User: Which surface does this nanobody cover on its target, a DUF721 domain-containing protein from Bacteroidales?

Target sequence: MQRKDAQKLSELLPQILADQQLDRRLDETQAAVLWKEIFGEAVARYTTQVYVRAGVLYVSLSSAVLRNELLSCKKSLLHRLNEEMGRLVVKDIILR

Starting nanobody: EVQLVESGGGLVQAGGSLRLSCVASGITEILILMAWYRQPPGNERDWVATILGKLTFYADSVKGRFTVSRDNAKNTLYLQMNSLEPEDTATYYCWDLKYNIWGQGTLVTVSS

Predicted structure:
């Protein structure tokens, strides 16, 4: 009985971890999609790459002037993105 | 309390012009990123134009006909709409990034 319960828990643990990793990847994918949607087509036109890694959103922009302007409102961008997610997903934004 | 109030909408004939205004009140700083959106009757809200610092961006459907600008001294965002078409008929909304708030909207009707 206890042996069986302990084995069931040890079998469930990899499954729980896999589910948690899938949820993280879905959140990260959604965050990348939302970046392009926050500004509509205006920013999407100049975004060449967007992805999340370890809670950090990396955005590559084809315009240095746009990148500099977005840096000046980075805190608002971060807040808006997590607000749309409904939870704290992204800790920081790196604009390249 | 920060509020956005649009004005300047109305009925205009095709080929005509209107200028919309969006006054921001209750702010202590310049809103660096603001945008205009529109919602045609029975449709979803569509992006129209964005101002970010001194940069401006336009939807393809309005490029060359619409101009977004602002007067920071008056905390007012403008949308100059020229060569209006019946397809431009919509409620126009002002939006800002910092507070993530919308105005109440102003109706523009373009008759043929």
């Amino acid at each position: 009985m206890q042996r069986k319960d302990a084995q069931k828990l040890s079998e469930l643990l990899p499954q729980i971890l896999a589910d948690q990793q899938l949820d993280r990847r879905l959140d990260e994918t959604q965050a990348a999609v939302l970046w392009k949607e926050i500004f509509g087509e205006a920013v999407a036109r100049y975004t060449t790459q967007v992805y999340v890694r370890a809670g950090v959103l990396y955005v590559s922009l084809s315009s240095a002037v746009l990148r500099n302007e977005l840096l000046s409102c980075k805190k608002s961008l971060l807040h808006r993105l997590n607000e749309e997610m409904g939870r704290l997903v992204v800790k920081d934004i790196i604009l390249r | 309390e920060v509020q956005l109030v649009e004005s300047g909408g109305g009925l205009v004939q095709a080929g005509g012009s209107l200028r919309l205004s969006c006054v921001a009140s209750g702010i202590t700083e310049i809103l660096i990123l603001m945008a205009w959106y529109r919602q045609p009757p029975g449709n979803e809200r569509d992006w129209v134009a964005t101002i970010l610092g001194k940069l401006t961006f336009y939807a393809d459907s309005v490029k060359g006909r619409f101009t977004v600008s602002r007067d920071n001294a008056k905390n007012t965002l403008y949308l100059q709409m020229n060569s209006l078409e019946p397809e431009d008929t919509a409620t126009y909304y002002c939006w800002d990034l910092k507070y993530n708030i919308w105005g109440q909207g102003t109706l523009v009707t373009v008759s043929s």

Advisor: A mostly helical face, spanning target residues Ile38 to Tyr46 and Val65 to Glu84, with both greasy and charged side chains. Numbering is sequential along each chain. Every structure and change in binding here is computed, not measured. The starting nanobody has no reliable pose, and it serves as the template, the best design so far, until another improves on it.

User: What do L55I and F57W do in the nanobody's CDR2?

Advisor: By the model, this design is less likely to bind. Isoleucine branches closer to the backbone and tryptophan enlarges the ring, but without a dependable pose, contacts cannot explain the result.

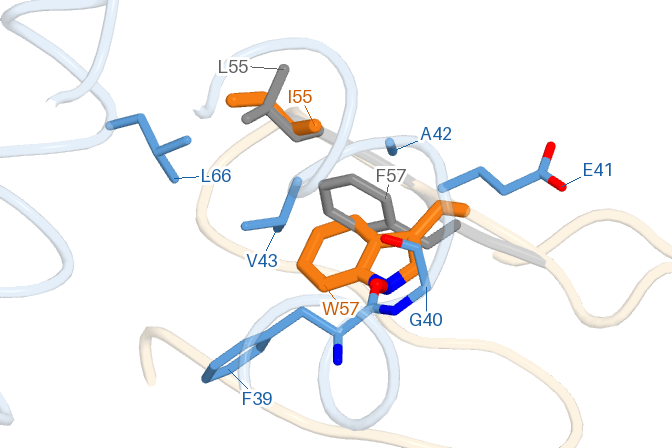
F57W and L55I near target Phe39 to Val43 and Leu66, template overlaid on the new pose, with old side chains gray, new ones orange and target residues blue. Each close-up shows one of several predicted models, with close polar atoms joined by dashes; the discussion ignores those that don't recur across predictions.

User: And L97V with N100K, in CDR3?

Advisor: Binding is predicted to be less likely. One side chain shrinks and the other gains a positive charge; the pose stays uncertain.

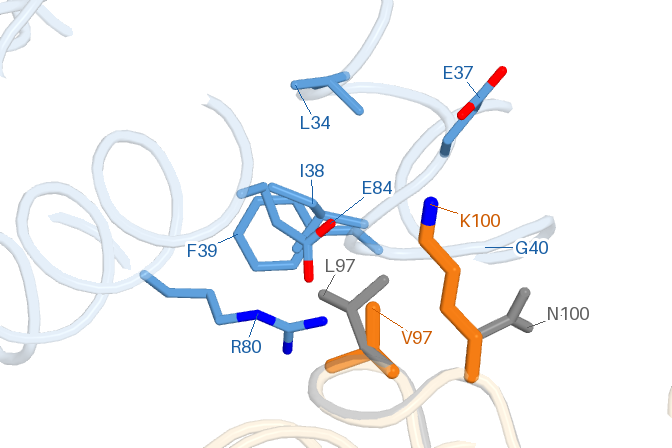
L97V and N100K near target Phe39, Arg80 and Glu84, with the template overlaid.

User: What about I32N in CDR1?

Advisor: The modelled chance of binding is about the same. Trading a greasy side chain for a polar amide does not settle the pose, and the template stays.

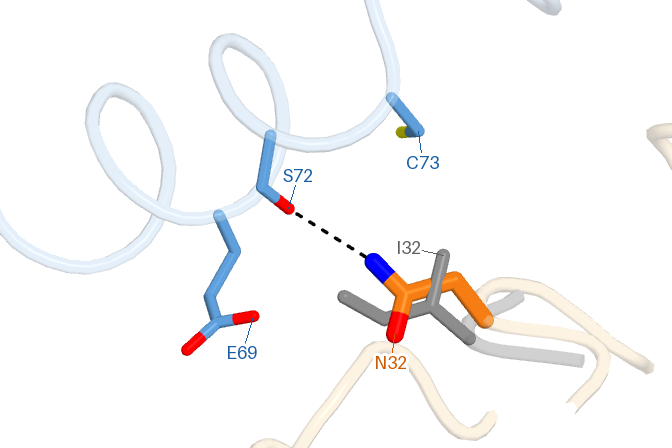
I32N beside target Glu69, Ser72 and Cys73.

User: Suppose L52R and L55I in CDR2 join L97M in CDR3?

Advisor: That design is less likely to bind, by the model. It adds a charge and reshapes two hydrophobic side chains, with no trustworthy contacts to show which matters.

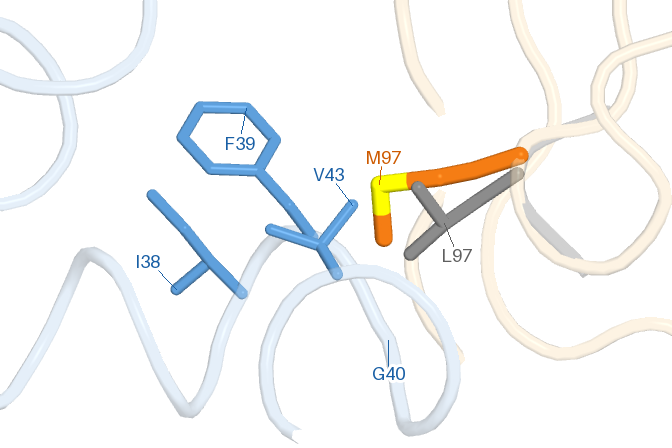
L97M near target Ile38, Phe39, Gly40 and Val43, with the template overlaid.

User: How does F57I with N100I fare?

Advisor: The model rates it less likely to bind. CDR2 loses an aromatic ring and CDR3 a hydrogen-bonding amide, and the placement remains unresolved.

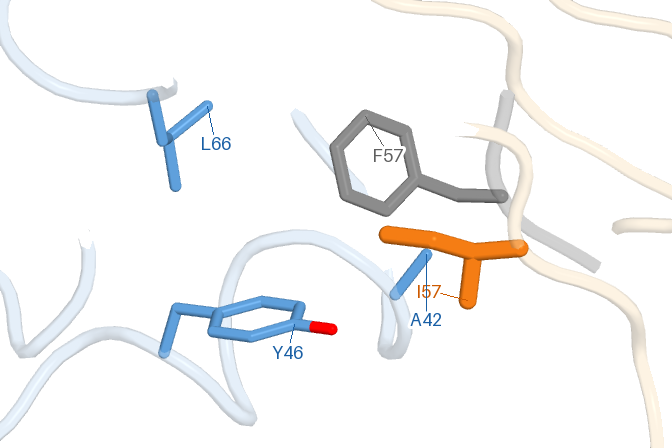
F57I beside target Ala42, Tyr46 and Leu66.

User: And F57Q with K98T?

Advisor: Predicted binding becomes less likely. The CDR2 ring gives way to a polar chain and CDR3 sheds a charge, again with no firm pose to interpret.

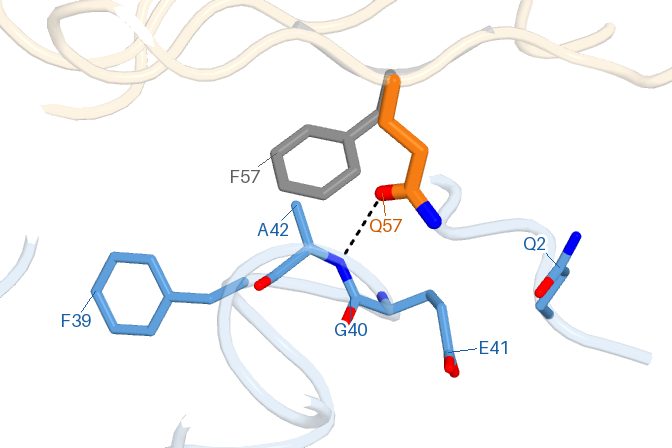
F57Q near target Gln2 and Phe39 to Ala42, with the template overlaid.

User: What comes of L52T with N100V?

Advisor: This pair is less likely to bind, by the model. Both new residues are small and branched, but neither has a reliable location on the target, so the cause is unclear.

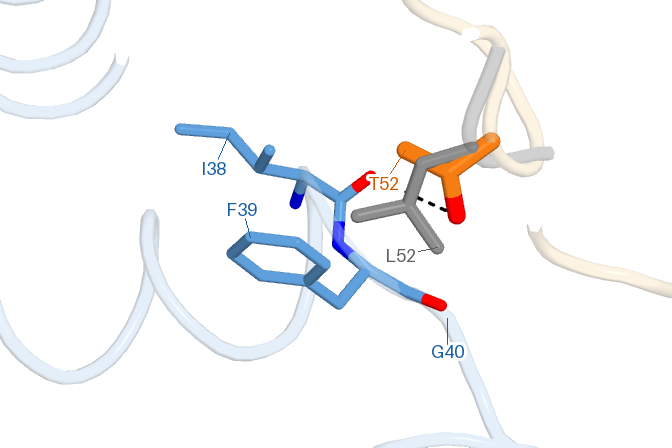
L52T near target Ile38, Phe39 and Gly40, with the template overlaid.

User: What does L33F do in CDR1?

Advisor: It makes the design more likely to bind, by the model, and becomes the template. Leu33 had no definable contacts; now a clear pose appears, with the binder's Phe33 against target Phe39, Val43, Leu70 and Leu77. The broad ring probably fills this hydrophobic patch better than leucine, anchoring the nanobody.

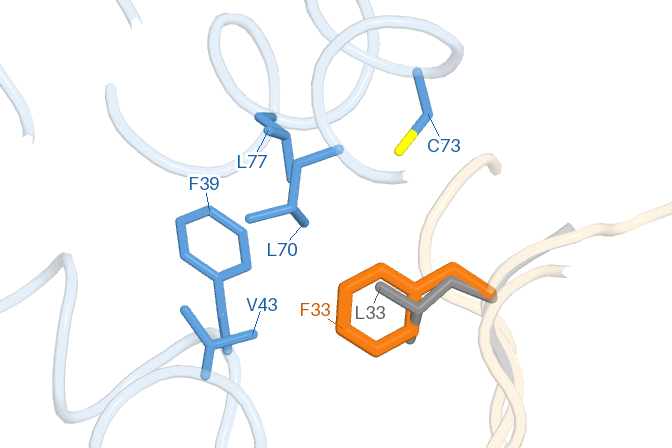
L33F among target Phe39, Val43, Leu70, Cys73 and Leu77.

User: What about L55Y and Y58H in CDR2, with N100P in CDR3?

Advisor: Binding is far less likely in the prediction, and the pose dissolves. In the template, binder Leu55 rests on target Val65, Leu66 and Glu69, Tyr58 grazes Arg45, and Asn100 hydrogen-bonds to Arg80. Tyrosine may crowd the first site, and proline lacks asparagine's amide side chain, but the blame cannot be divided.

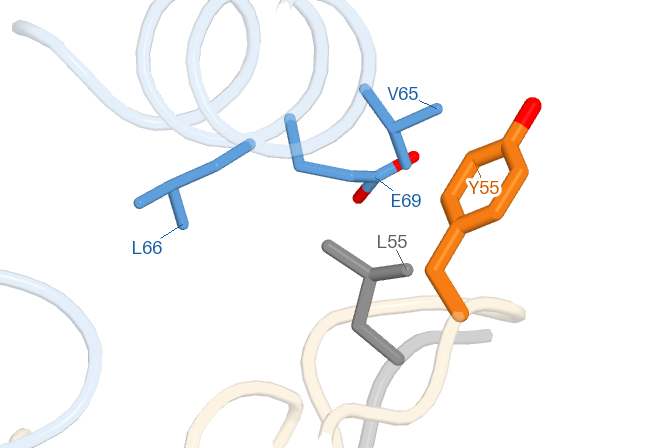
L55Y beside target Val65, Leu66 and Glu69.

User: And F57L alone?

Advisor: The model finds it less likely to bind. The template's Phe57 lies against target Ala42, Tyr46 and Leu66, whereas the leucine design has no reliable pose. Greasiness alone seems insufficient here; the ring's size and flatness probably matter.

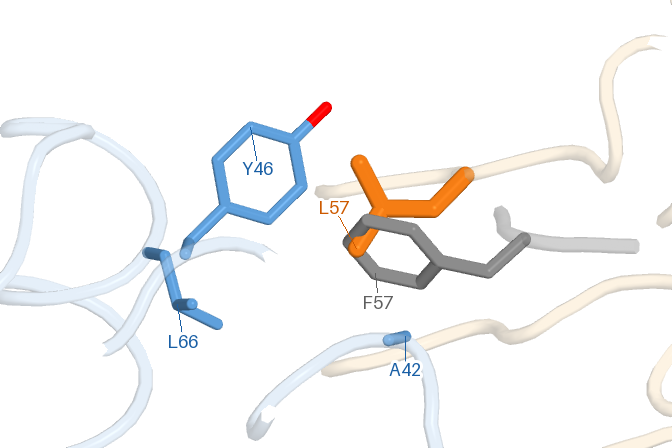
F57L beside target Ala42, Tyr46 and Leu66.

User: How about I32F in CDR1 with K98L in CDR3?

Advisor: This design is more likely to bind, by the model, and both mutations carry forward. Binder Phe32 sits on target Cys73, as isoleucine did, while Leu98 settles against Ser76, which lysine only brushed. Elsewhere, binder Tyr37 gains a hydrogen bond to the target's Glu41 backbone and Trp47 meets Arg45. The binder's Leu97 trades packing on Arg80 for a backbone hydrogen bond to it. The whole interface may seat better, though neither mutation can take sole credit.

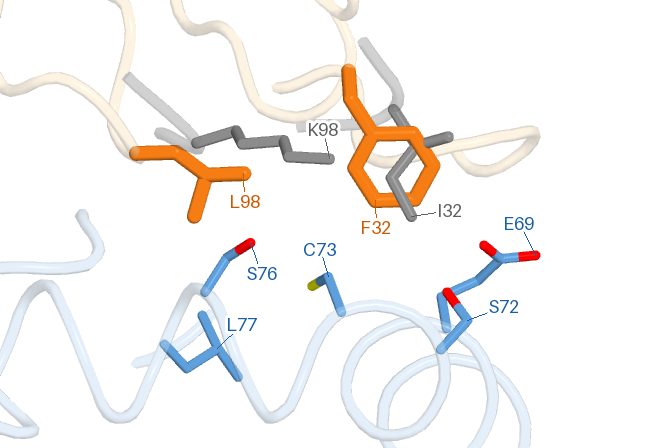
I32F and K98L near target Glu69, Ser72, Cys73, Ser76 and Leu77.

User: What happens with F32L and N100Q?

Advisor: Modelled binding becomes far less likely, with no dependable pose. In the template, binder Phe32 covers target Cys73, and Asn100 hydrogen-bonds to Arg80 and Glu84. Glutamine keeps the amide but holds it one carbon farther out, which may spoil that geometry; losing the ring could also contribute.

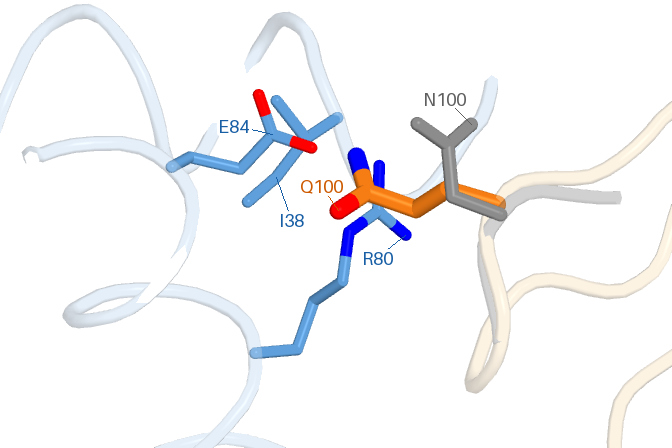
N100Q near target Ile38, Arg80 and Glu84, laid onto the template's pose.

User: What does F57L do on this template?

Advisor: It is far less likely to bind, by the model. Binder Leu57 still touches target Ala42 and Tyr46 but loses Leu66. This suggests that phenylalanine bridges the two helical stretches, a span that leucine cannot cover.

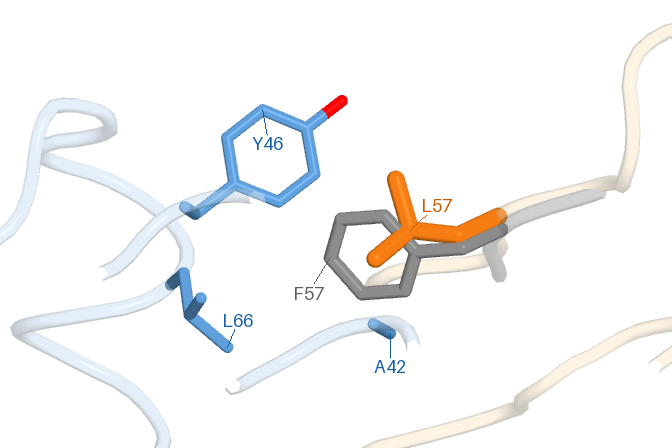
F57L with target Ala42, Tyr46 and Leu66.

User: And F33Y, F57M and L97I together?

Advisor: The prediction makes binding far less likely, and the pose is lost. The template's Phe33 contacts target Phe39 and Leu77, Phe57 spans Ala42, Tyr46 and Leu66, and Leu97 leans on Phe39. Tyrosine could push a hydroxyl into a greasy patch, and methionine lacks the bridging ring, but no single cause is isolated.

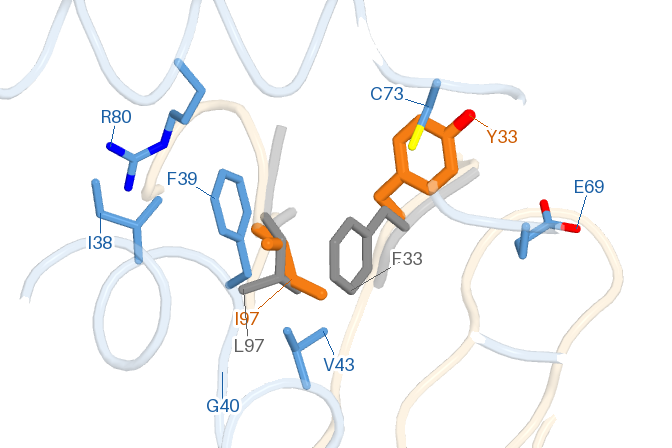
F33Y and L97I near target Phe39, Val43, Glu69, Cys73 and Arg80.

User: What about L52I with G53N, in CDR2?

Advisor: By the model, the pair is more likely to bind, giving a new template. Binder Leu52 pressed on target Glu69 and Leu70; Ile52 only skims those, Val43 and Leu66. Gly53 hardly reached Glu69, but Asn53 lies against it and forms a hydrogen bond. An amide suits a carboxylate, so that bond plausibly helps, although the mutations come together.

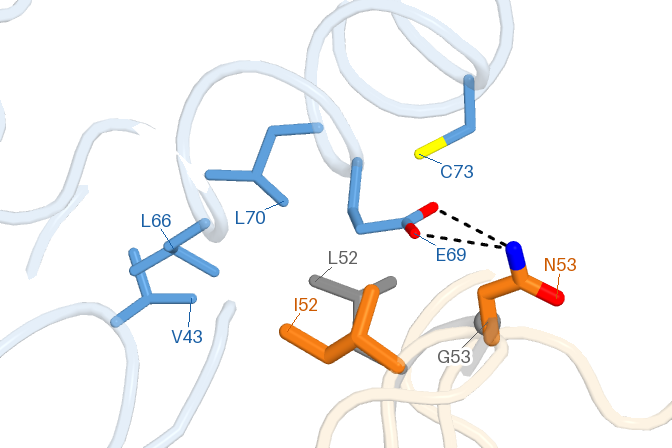
L52I and G53N near target Val43, Leu66, Glu69, Leu70 and Cys73.

User: How does E29G in CDR1 fare with F57L and L97V?

Advisor: That design is far less likely to bind, by the model, and adopts a different pose. Binder residue 29 has no steady contact either way. Residue 57 leaves target Ala42, Tyr46 and Leu66 for Cys73, Ser76, Leu77 and Arg80. Residue 97 gives up Phe39 and its backbone bond to Arg80, landing on Glu69. The smaller side chains apparently fail to hold the template's orientation.

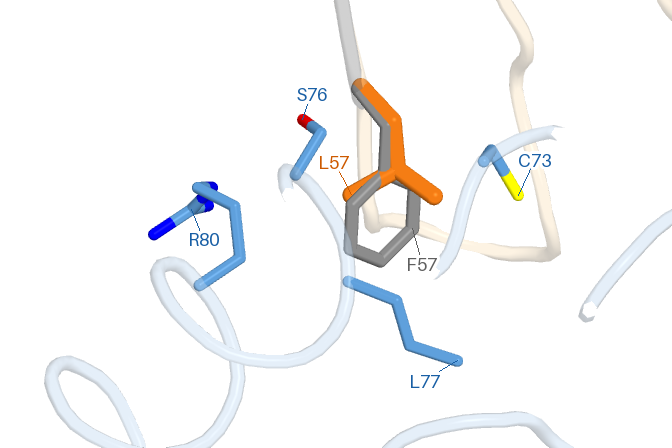
F57L near target Cys73, Ser76, Leu77 and Arg80, with the template overlaid.

User: And E29G with I52V and L97I?

Advisor: The model judges this more likely to bind, so it becomes the template. Binder Gly29 makes no lasting contact, and Val52 exchanges several light touches for packing on target Glu69. Ile97 keeps both Phe39 and the backbone bond to Arg80, while Phe33 regains Leu70. A smaller residue 52 may let that ring settle in, but the contributions are not separated.

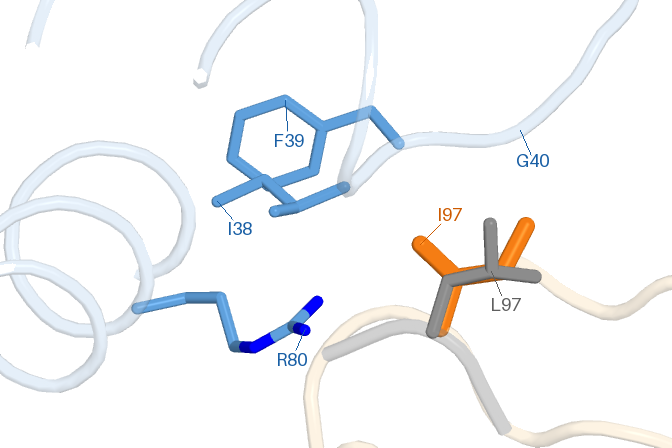
L97I beside target Ile38, Phe39, Gly40 and Arg80.

User: What about F57L with I97V?

Advisor: Binding is far less likely, by the model, and the pose shifts. Binder Leu57 again moves from target Ala42, Tyr46 and Leu66 to Cys73, Ser76, Leu77 and Arg80. Val97 abandons Phe39 and Arg80 for Leu66 and Glu69. Since F57L fares poorly alone, valine's own effect is uncertain.

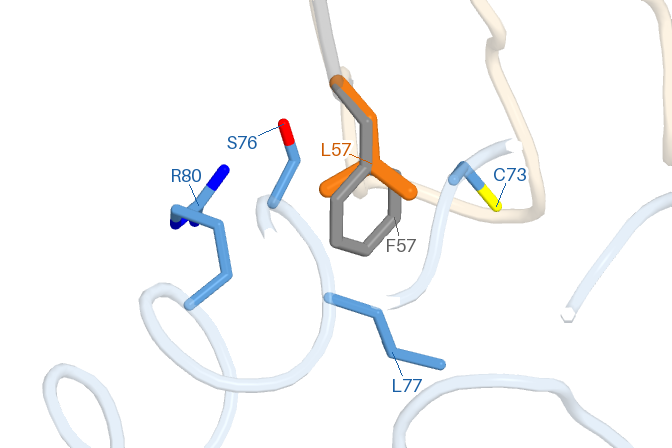
F57L by target Cys73, Ser76, Leu77 and Arg80, with the template overlaid.

User: Which design is best overall?

Advisor: The one carrying E29G, I32F, L33F, L52V, G53N, L97I and K98L. By the model, it is far more likely to bind than the start, and its interface is confidently placed.

Final sequence: EVQLVESGGGLVQAGGSLRLSCVASGITGILFFMAWYRQPPGNERDWVATIVNKLTFYADSVKGRFTVSRDNAKNTLYLQMNSLEPEDTATYYCWDILYNIWGQGTLVTVSS

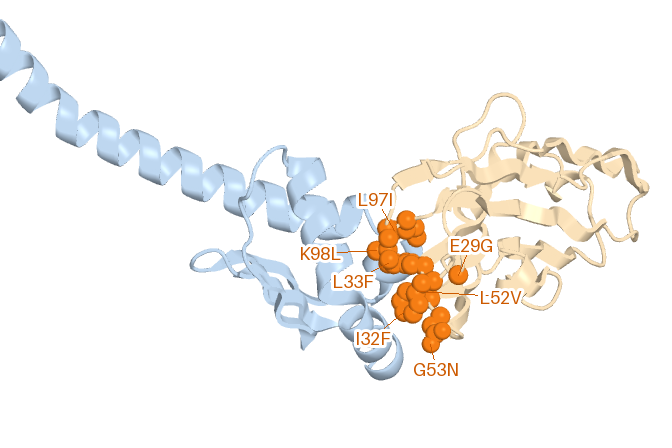
The whole final complex, target pale blue and binder pale orange, with side chains that differ from the start as orange spheres.

User: So what does this target want from a binder?

Advisor: The predictions favor two aromatic anchors, the positions best supported by single mutations. Binder Phe33 fills the hydrophobic patch of target Phe39, Val43, Leu70 and Leu77, and Phe57 bridges Ala42, Tyr46 and Leu66.

Around them, the favored designs use nonpolar side chains: binder Phe32 and Leu98 over target Cys73, Leu55 on Val65 and Leu66, a compact Val52 against Glu69, and Ile97 on Phe39. Binder Trp95 covers target Ile38 and Gly40, while the framework's Tyr37 and Trp47 engage Glu41. The charged residues are met by short amides, with binder Asn53 bonding to target Glu69 and Asn100 to Arg80, which also holds the backbone of Ile97.

The predictions argue most clearly against replacing Phe57, even with leucine. They also disfavor replacing Leu55 or Asn100, tyrosine at 33 and valine at 97, though those mutations appear only in combinations.